Designing a minibinder against a bacterial formyl transferase domain

A surface that mixes exposed backbone, aromatic rings and polar loops asks a binder to cover greasy patches while supplying partners for the polar groups it takes out of water. The site studied here, on a bacterial formyl transferase N-terminal domain-containing protein, posed that problem. All structures were computed, and every reported effect rests on a computational assessment of the interface, not on measurement.

Target sequence: MKVLLLGPVGSPLVSIIRDSYCEPIEFEDKIDKQFLVNRTIDFVVSYRYRHILAKDIIDYLNGKIINLHISFLPWNRGSDPNLWSFLEDTPKGVTIHHIDEGIDTGDIIAQKQLYFDPEIDTLTTSYLTLNKEIVSLFNQYWPRIMCGESQRHKQHNSGSFHRTKDKKEFEFLLKNTGWNTPVRELIGKALLNCKKHE

Starting binder sequence: MKNEVKLLSLRIRLEPDPEVGEGAERLVVDYEARVGRRRIEVLGISFAGTNDPEIIEREVRKTVAHMAREYEAEEEQ

In the 77-residue starting design, the binder's fourth strand paired with a target strand, Ser46 and Ala48 making backbone hydrogen bonds to the target's Gln113 and Tyr115. The binder's helix ran from Tyr115 across target loops bearing Trp75, Asp89, Pro91 and Gly159. Each trial mutated the reference, meaning the best design up to that point, and was compared with it.

Trial 1 put leucine in place of Ile45 on the binder's strand and was predicted to improve binding. Isoleucine had rested against the target's Phe72; leucine kept that contact and also reached Gln113, although the binder's Pro18 left the target's Gln140. Branching one carbon farther from the backbone probably let the same hydrophobic bulk fit better. This design became the reference.

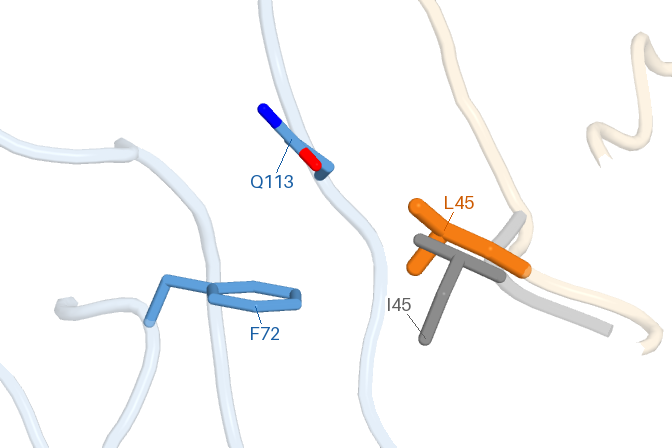
Leucine (orange) in place of the binder's Ile45 (gray), with the target's Phe72 and Gln113 (blue). Dashes in these pictures mark polar contacts in a single prediction; the description keeps to bonds found in a majority of the models.

With phenylalanine in place of His66 on the binder's helix, trial 2 underperformed badly in silico. Histidine had nestled against the target's Trp75, Asp89, Thr90 and Pro91 and hydrogen-bonded to the Asp89 backbone. Phenylalanine retained only Trp75 and Pro91, and the binder shifted. A ring without a hydrogen-bond donor seemed a poor match for this partly polar spot.

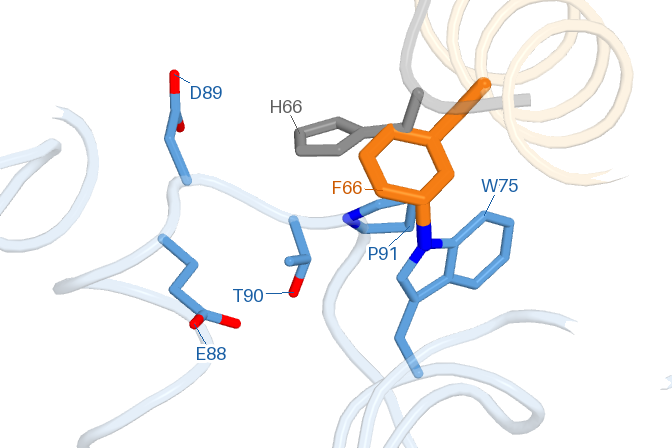
Phenylalanine in place of His66, with the target's Trp75 and Glu88 through Pro91.

Trial 3 placed leucine at the binder's Phe47, and predicted affinity fell sharply. The phenyl ring, projecting from the paired strand, had lain against the target's Gln113 and Tyr115. The variant could not be positioned reliably, which suggested that hydrophobicity alone was no substitute for a broad, flat ring.

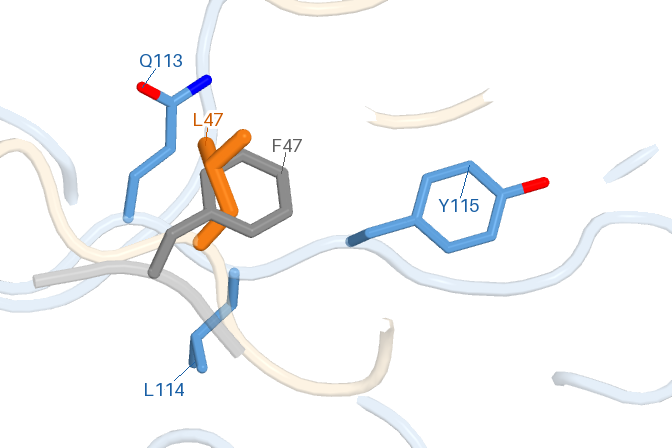
Leucine in place of Phe47, overlaid on the reference pose, with the target's Gln113, Leu114 and Tyr115.

Histidine in place of Phe47 and glutamine in place of Glu70, combined in trial 4, were predicted to impair binding severely. From the binder's helix, Glu70 had hydrogen-bonded to the target's Trp75, Asn157 and Gly159 backbone. No dependable binding mode emerged, and the blame could not be divided between the smaller, more polar ring and the lost charge.

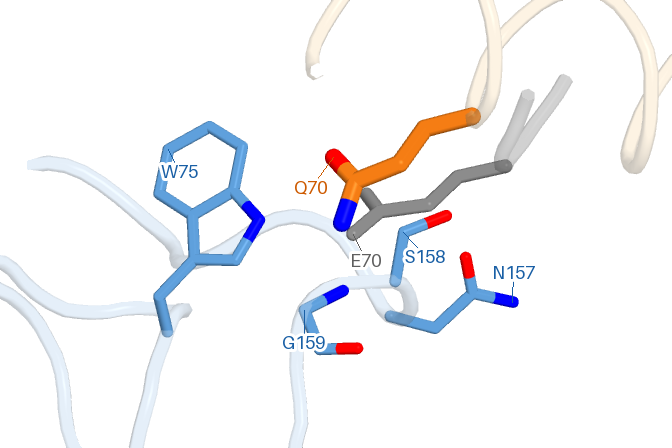
Glutamine in place of Glu70, with the target's Trp75, Asn157, Ser158 and Gly159.

In trial 5, tyrosine in place of the binder's Lys62 brought a large decrease in predicted affinity. This helix lysine had formed a salt bridge with the target's Asp89, and the variant's placement was uncertain. Losing the charge pair was a likely cause, though the bulky ring may also have fitted poorly.

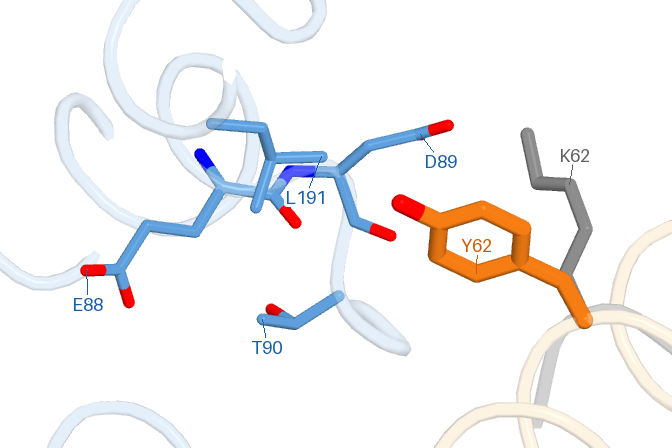
Tyrosine in place of Lys62, overlaid on the reference pose, with the target's Glu88, Asp89, Thr90 and Leu191.

Trial 6, with tyrosine in place of the binder's Phe47, underperformed the reference in silico. The ring still met the target's Gln113 and Tyr115, and the binder's Glu19 gained contact with the target's Ser136. These contacts did not explain the decline; the added hydroxyl may have been awkward to accommodate.

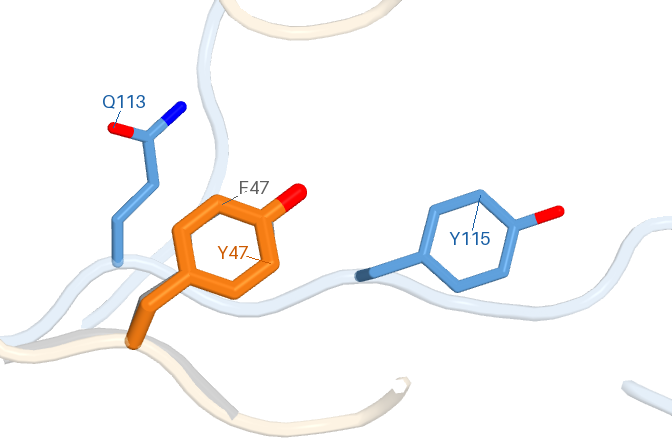
Tyrosine in place of Phe47, with the target's Gln113 and Tyr115.

Glutamate in place of the binder's His66, in trial 7, was predicted to weaken binding greatly. The model no longer settled on a trustworthy arrangement. A carboxylate could neither donate histidine's hydrogen bond nor cover the target's Trp75 and Pro91 as a ring does, and it may have been repelled by the target's Glu88 and Asp89.

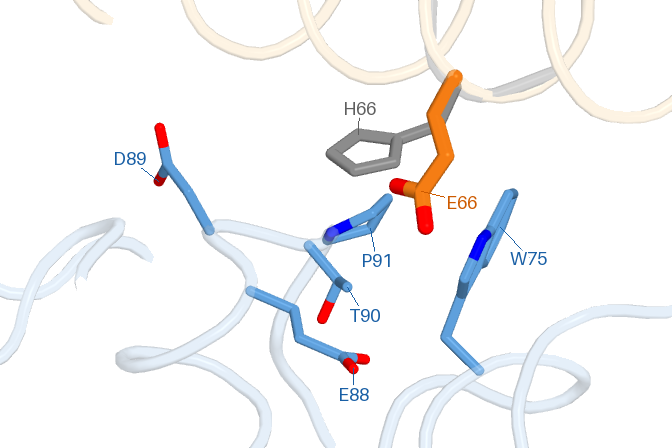
Glutamate in place of His66, overlaid on the reference pose, with the target's Trp75 and Glu88 through Pro91.

Trial 8 put glutamine in place of Glu59 on the binder's helix and left predicted affinity essentially unchanged. Both side chains leaned on the target's Tyr115, so the charge appeared to matter little. The reference kept its glutamate.

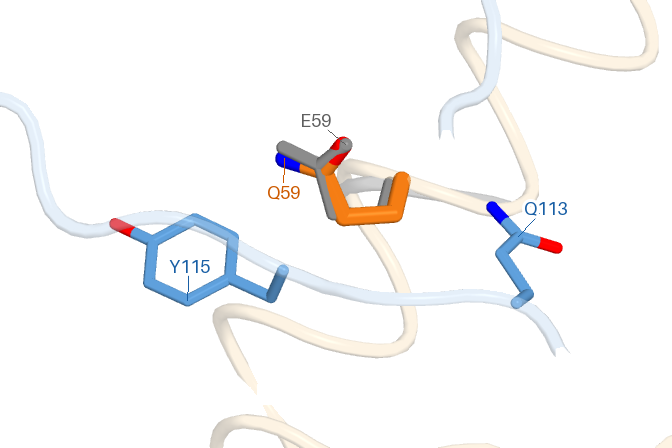
Glutamine in place of Glu59, with the target's Gln113 and Tyr115.

For trial 9, asparagine in place of Arg58 and glycine in place of Glu59 lowered predicted affinity. Binder Arg58 had only grazed the target's Tyr115, and asparagine made no lasting contact. Glycine gave up Tyr115 and merely brushed Gln113, while the binder's Phe47 also lost Tyr115. Thinner packing or a helix loosened by glycine could have been responsible, but neither mutation was tested alone.

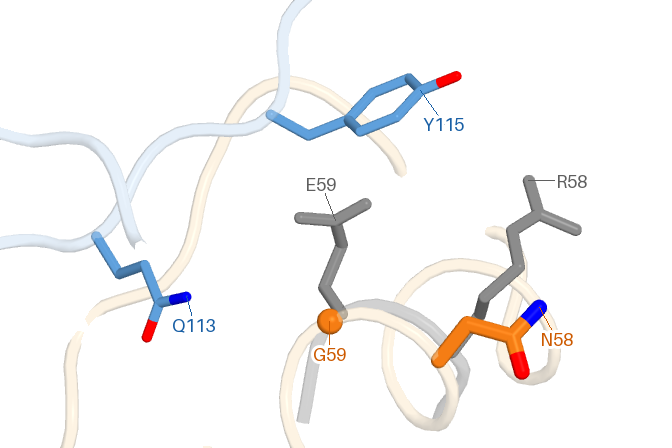
Asparagine in place of Arg58 and glycine in place of Glu59, with the target's Gln113 and Tyr115.

Trial 10 introduced aspartate in place of the binder's Glu70 and outperformed the reference in silico. The shorter acid kept the hydrogen bonds to the target's Trp75, Asn157 and Gly159 backbone, while its packing moved from Trp75 to Asn157. The binder's Tyr71 now touched Asn157 too, and its Glu74 hydrogen-bonded to the side chain and backbone of the target's Ser158. The shorter reach plausibly brought helix and loop closer together. Asp70 was carried forward.

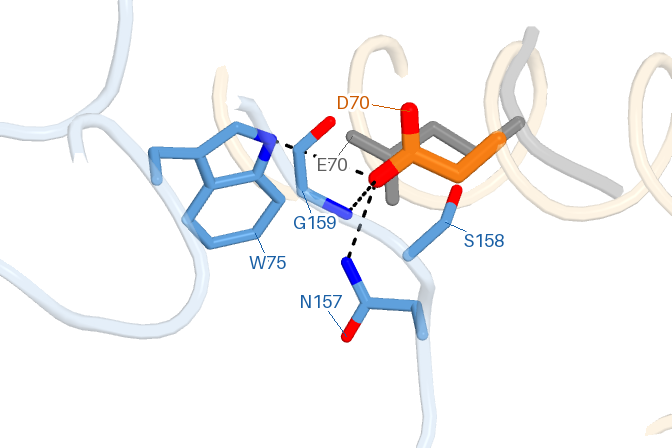
Aspartate in place of Glu70, with the target's Trp75, Asn157, Ser158 and Gly159.

Threonine in place of the binder's Glu74 reduced predicted affinity steeply in trial 11. The contacts with the target's Ser158 vanished, as did the bond from the binder's Asp70 to the target's Asn157. Threonine was probably too short to reach the loop from this end of the helix.

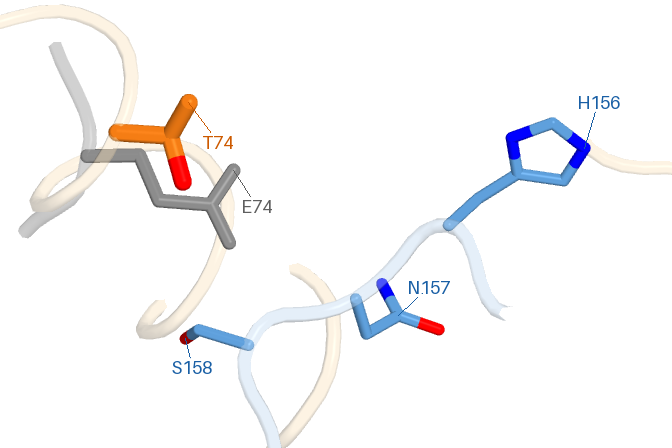
Threonine in place of Glu74, with the target's His156, Asn157 and Ser158.

Trial 12 used arginine in place of both Phe47 and Glu74 in the binder and fell far behind in silico. No credible pose was found. The ring against the target's Tyr115 and the acceptor for its Ser158 were removed together, and since other replacements at each position had also done poorly, either could have contributed.

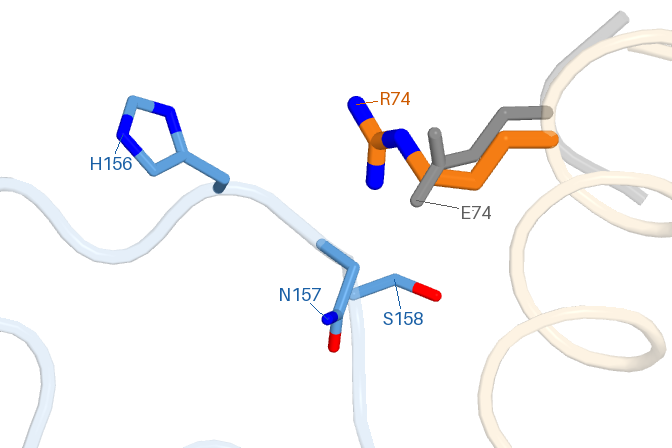
Arginine in place of Glu74, with the target's His156, Asn157 and Ser158.

With leucine in place of the binder's Glu59, trial 13 showed no appreciable change in predicted affinity. Leucine took over the contact with the target's Tyr115, while the binder's Phe47 lost its own. Extra hydrophobicity here seemed to offer no net benefit, and the reference stood.

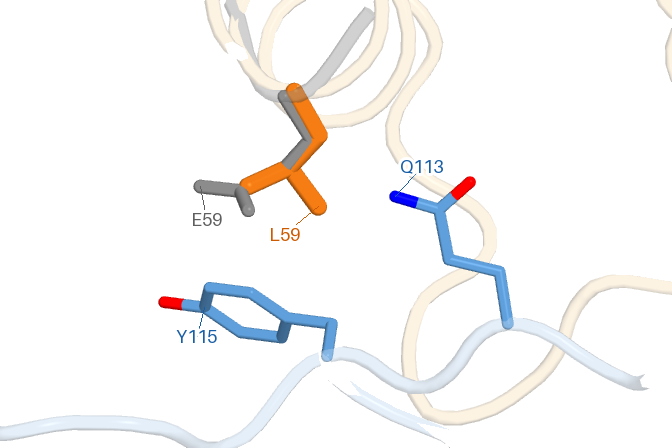
Leucine in place of Glu59, with the target's Gln113 and Tyr115.

Alanine in place of Glu19 and glutamine in place of Ser46 increased predicted affinity in trial 14. In a binder loop, Glu19 had lain against the target's Gln140, whereas alanine only skimmed Asn139. On the strand, Gln46 preserved serine's contact with the target's Lys112 and backbone pairing with Gln113, and its longer side chain added a hydrogen bond to Gln140. That bond may have helped, but the gain belonged to the pair, and both entered the reference.

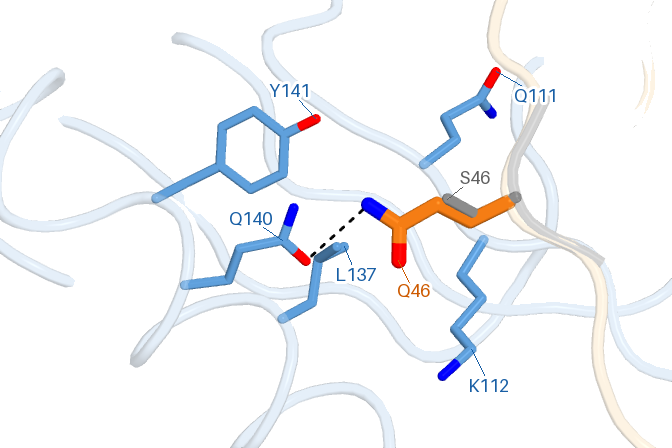
Glutamine in place of Ser46, with the target's Gln111, Lys112, Leu137, Gln140 and Tyr141.

Trial 15 put phenylalanine in place of His66 in this updated binder and was predicted to impair binding drastically. The binder moved, taking the ring from the target's Trp75, Thr90 and Pro91 to its Pro8, Tyr47 and Arg48. The hydrogen bond to the target's Asp89 backbone was lost, along with those from the binder's Glu74 to Ser158. The intervening gains evidently could not make up for histidine.

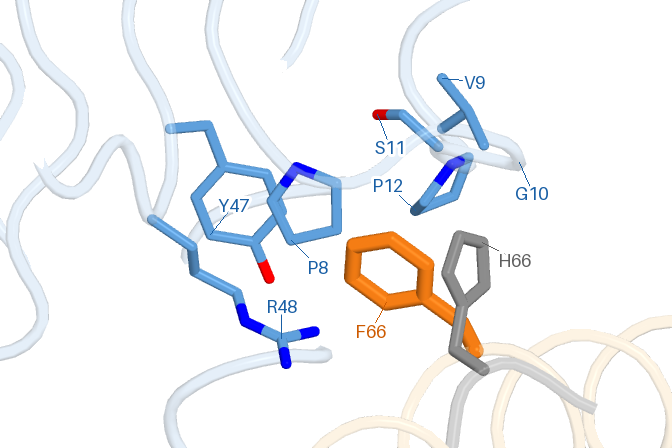
Phenylalanine in place of His66, with the earlier binder overlaid on the new pose and the target's Pro8 through Pro12, Tyr47 and Arg48.

Trial 16, with methionine in place of Phe47 and tryptophan in place of His66, underperformed in silico. Methionine touched the target's Gln113 but not Tyr115. Tryptophan, which also has a ring NH, kept histidine's contacts and its bond to the Asp89 backbone, and spread to the target's Glu88 and Leu191. The binder's Glu74, however, lost its bond to the Ser158 side chain. Broader contact at position 66 did not yield a better design, though tryptophan's own effect remained unknown.

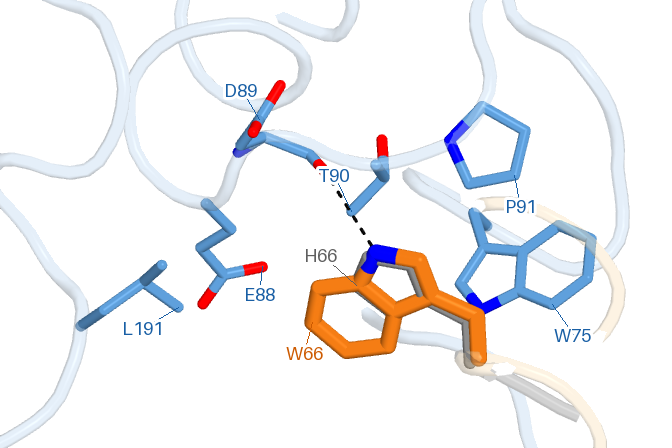
Tryptophan in place of His66, with the target's Trp75, Glu88 through Pro91, and Leu191.

The best design overall came from trial 14 and carried Ala19, Leu45, Gln46 and Asp70. It far outperformed the starting design in silico, with a confidently modelled interface. In that model, Asp70 retained only its hydrogen bond to the target's Gly159 backbone.

Final binder sequence: MKNEVKLLSLRIRLEPDPAVGEGAERLVVDYEARVGRRRIEVLGLQFAGTNDPEIIEREVRKTVAHMARDYEAEEEQ

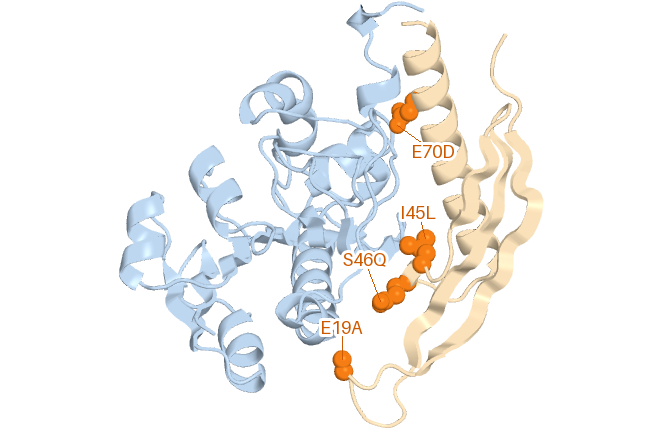
The final complex, with the target in pale blue, the binder in pale orange and side chains that differ from the start as orange spheres.

For this target, the predictions favored a binder strand paired with the backbone of Gln113 and Tyr115, carrying leucine at 45 against Phe72 and phenylalanine at 47 against Gln113 and Tyr115. Glutamine at 46, reaching the target's Gln140, was favored in combination with alanine at 19. On the binder's helix, they favored lysine at 62 opposite Asp89, histidine at 66 to cover Trp75 and Pro91 while bonding to the Asp89 backbone, and a short acid at 70 with a longer one at 74 for the target's Asn157 to Gly159 loop. Position 59 accepted glutamate, glutamine or leucine against Tyr115. The predictions argued against replacing Phe47, even with tyrosine, and against phenylalanine or glutamate at 66, tyrosine at 62, threonine at 74, and shortening positions 58 and 59 together.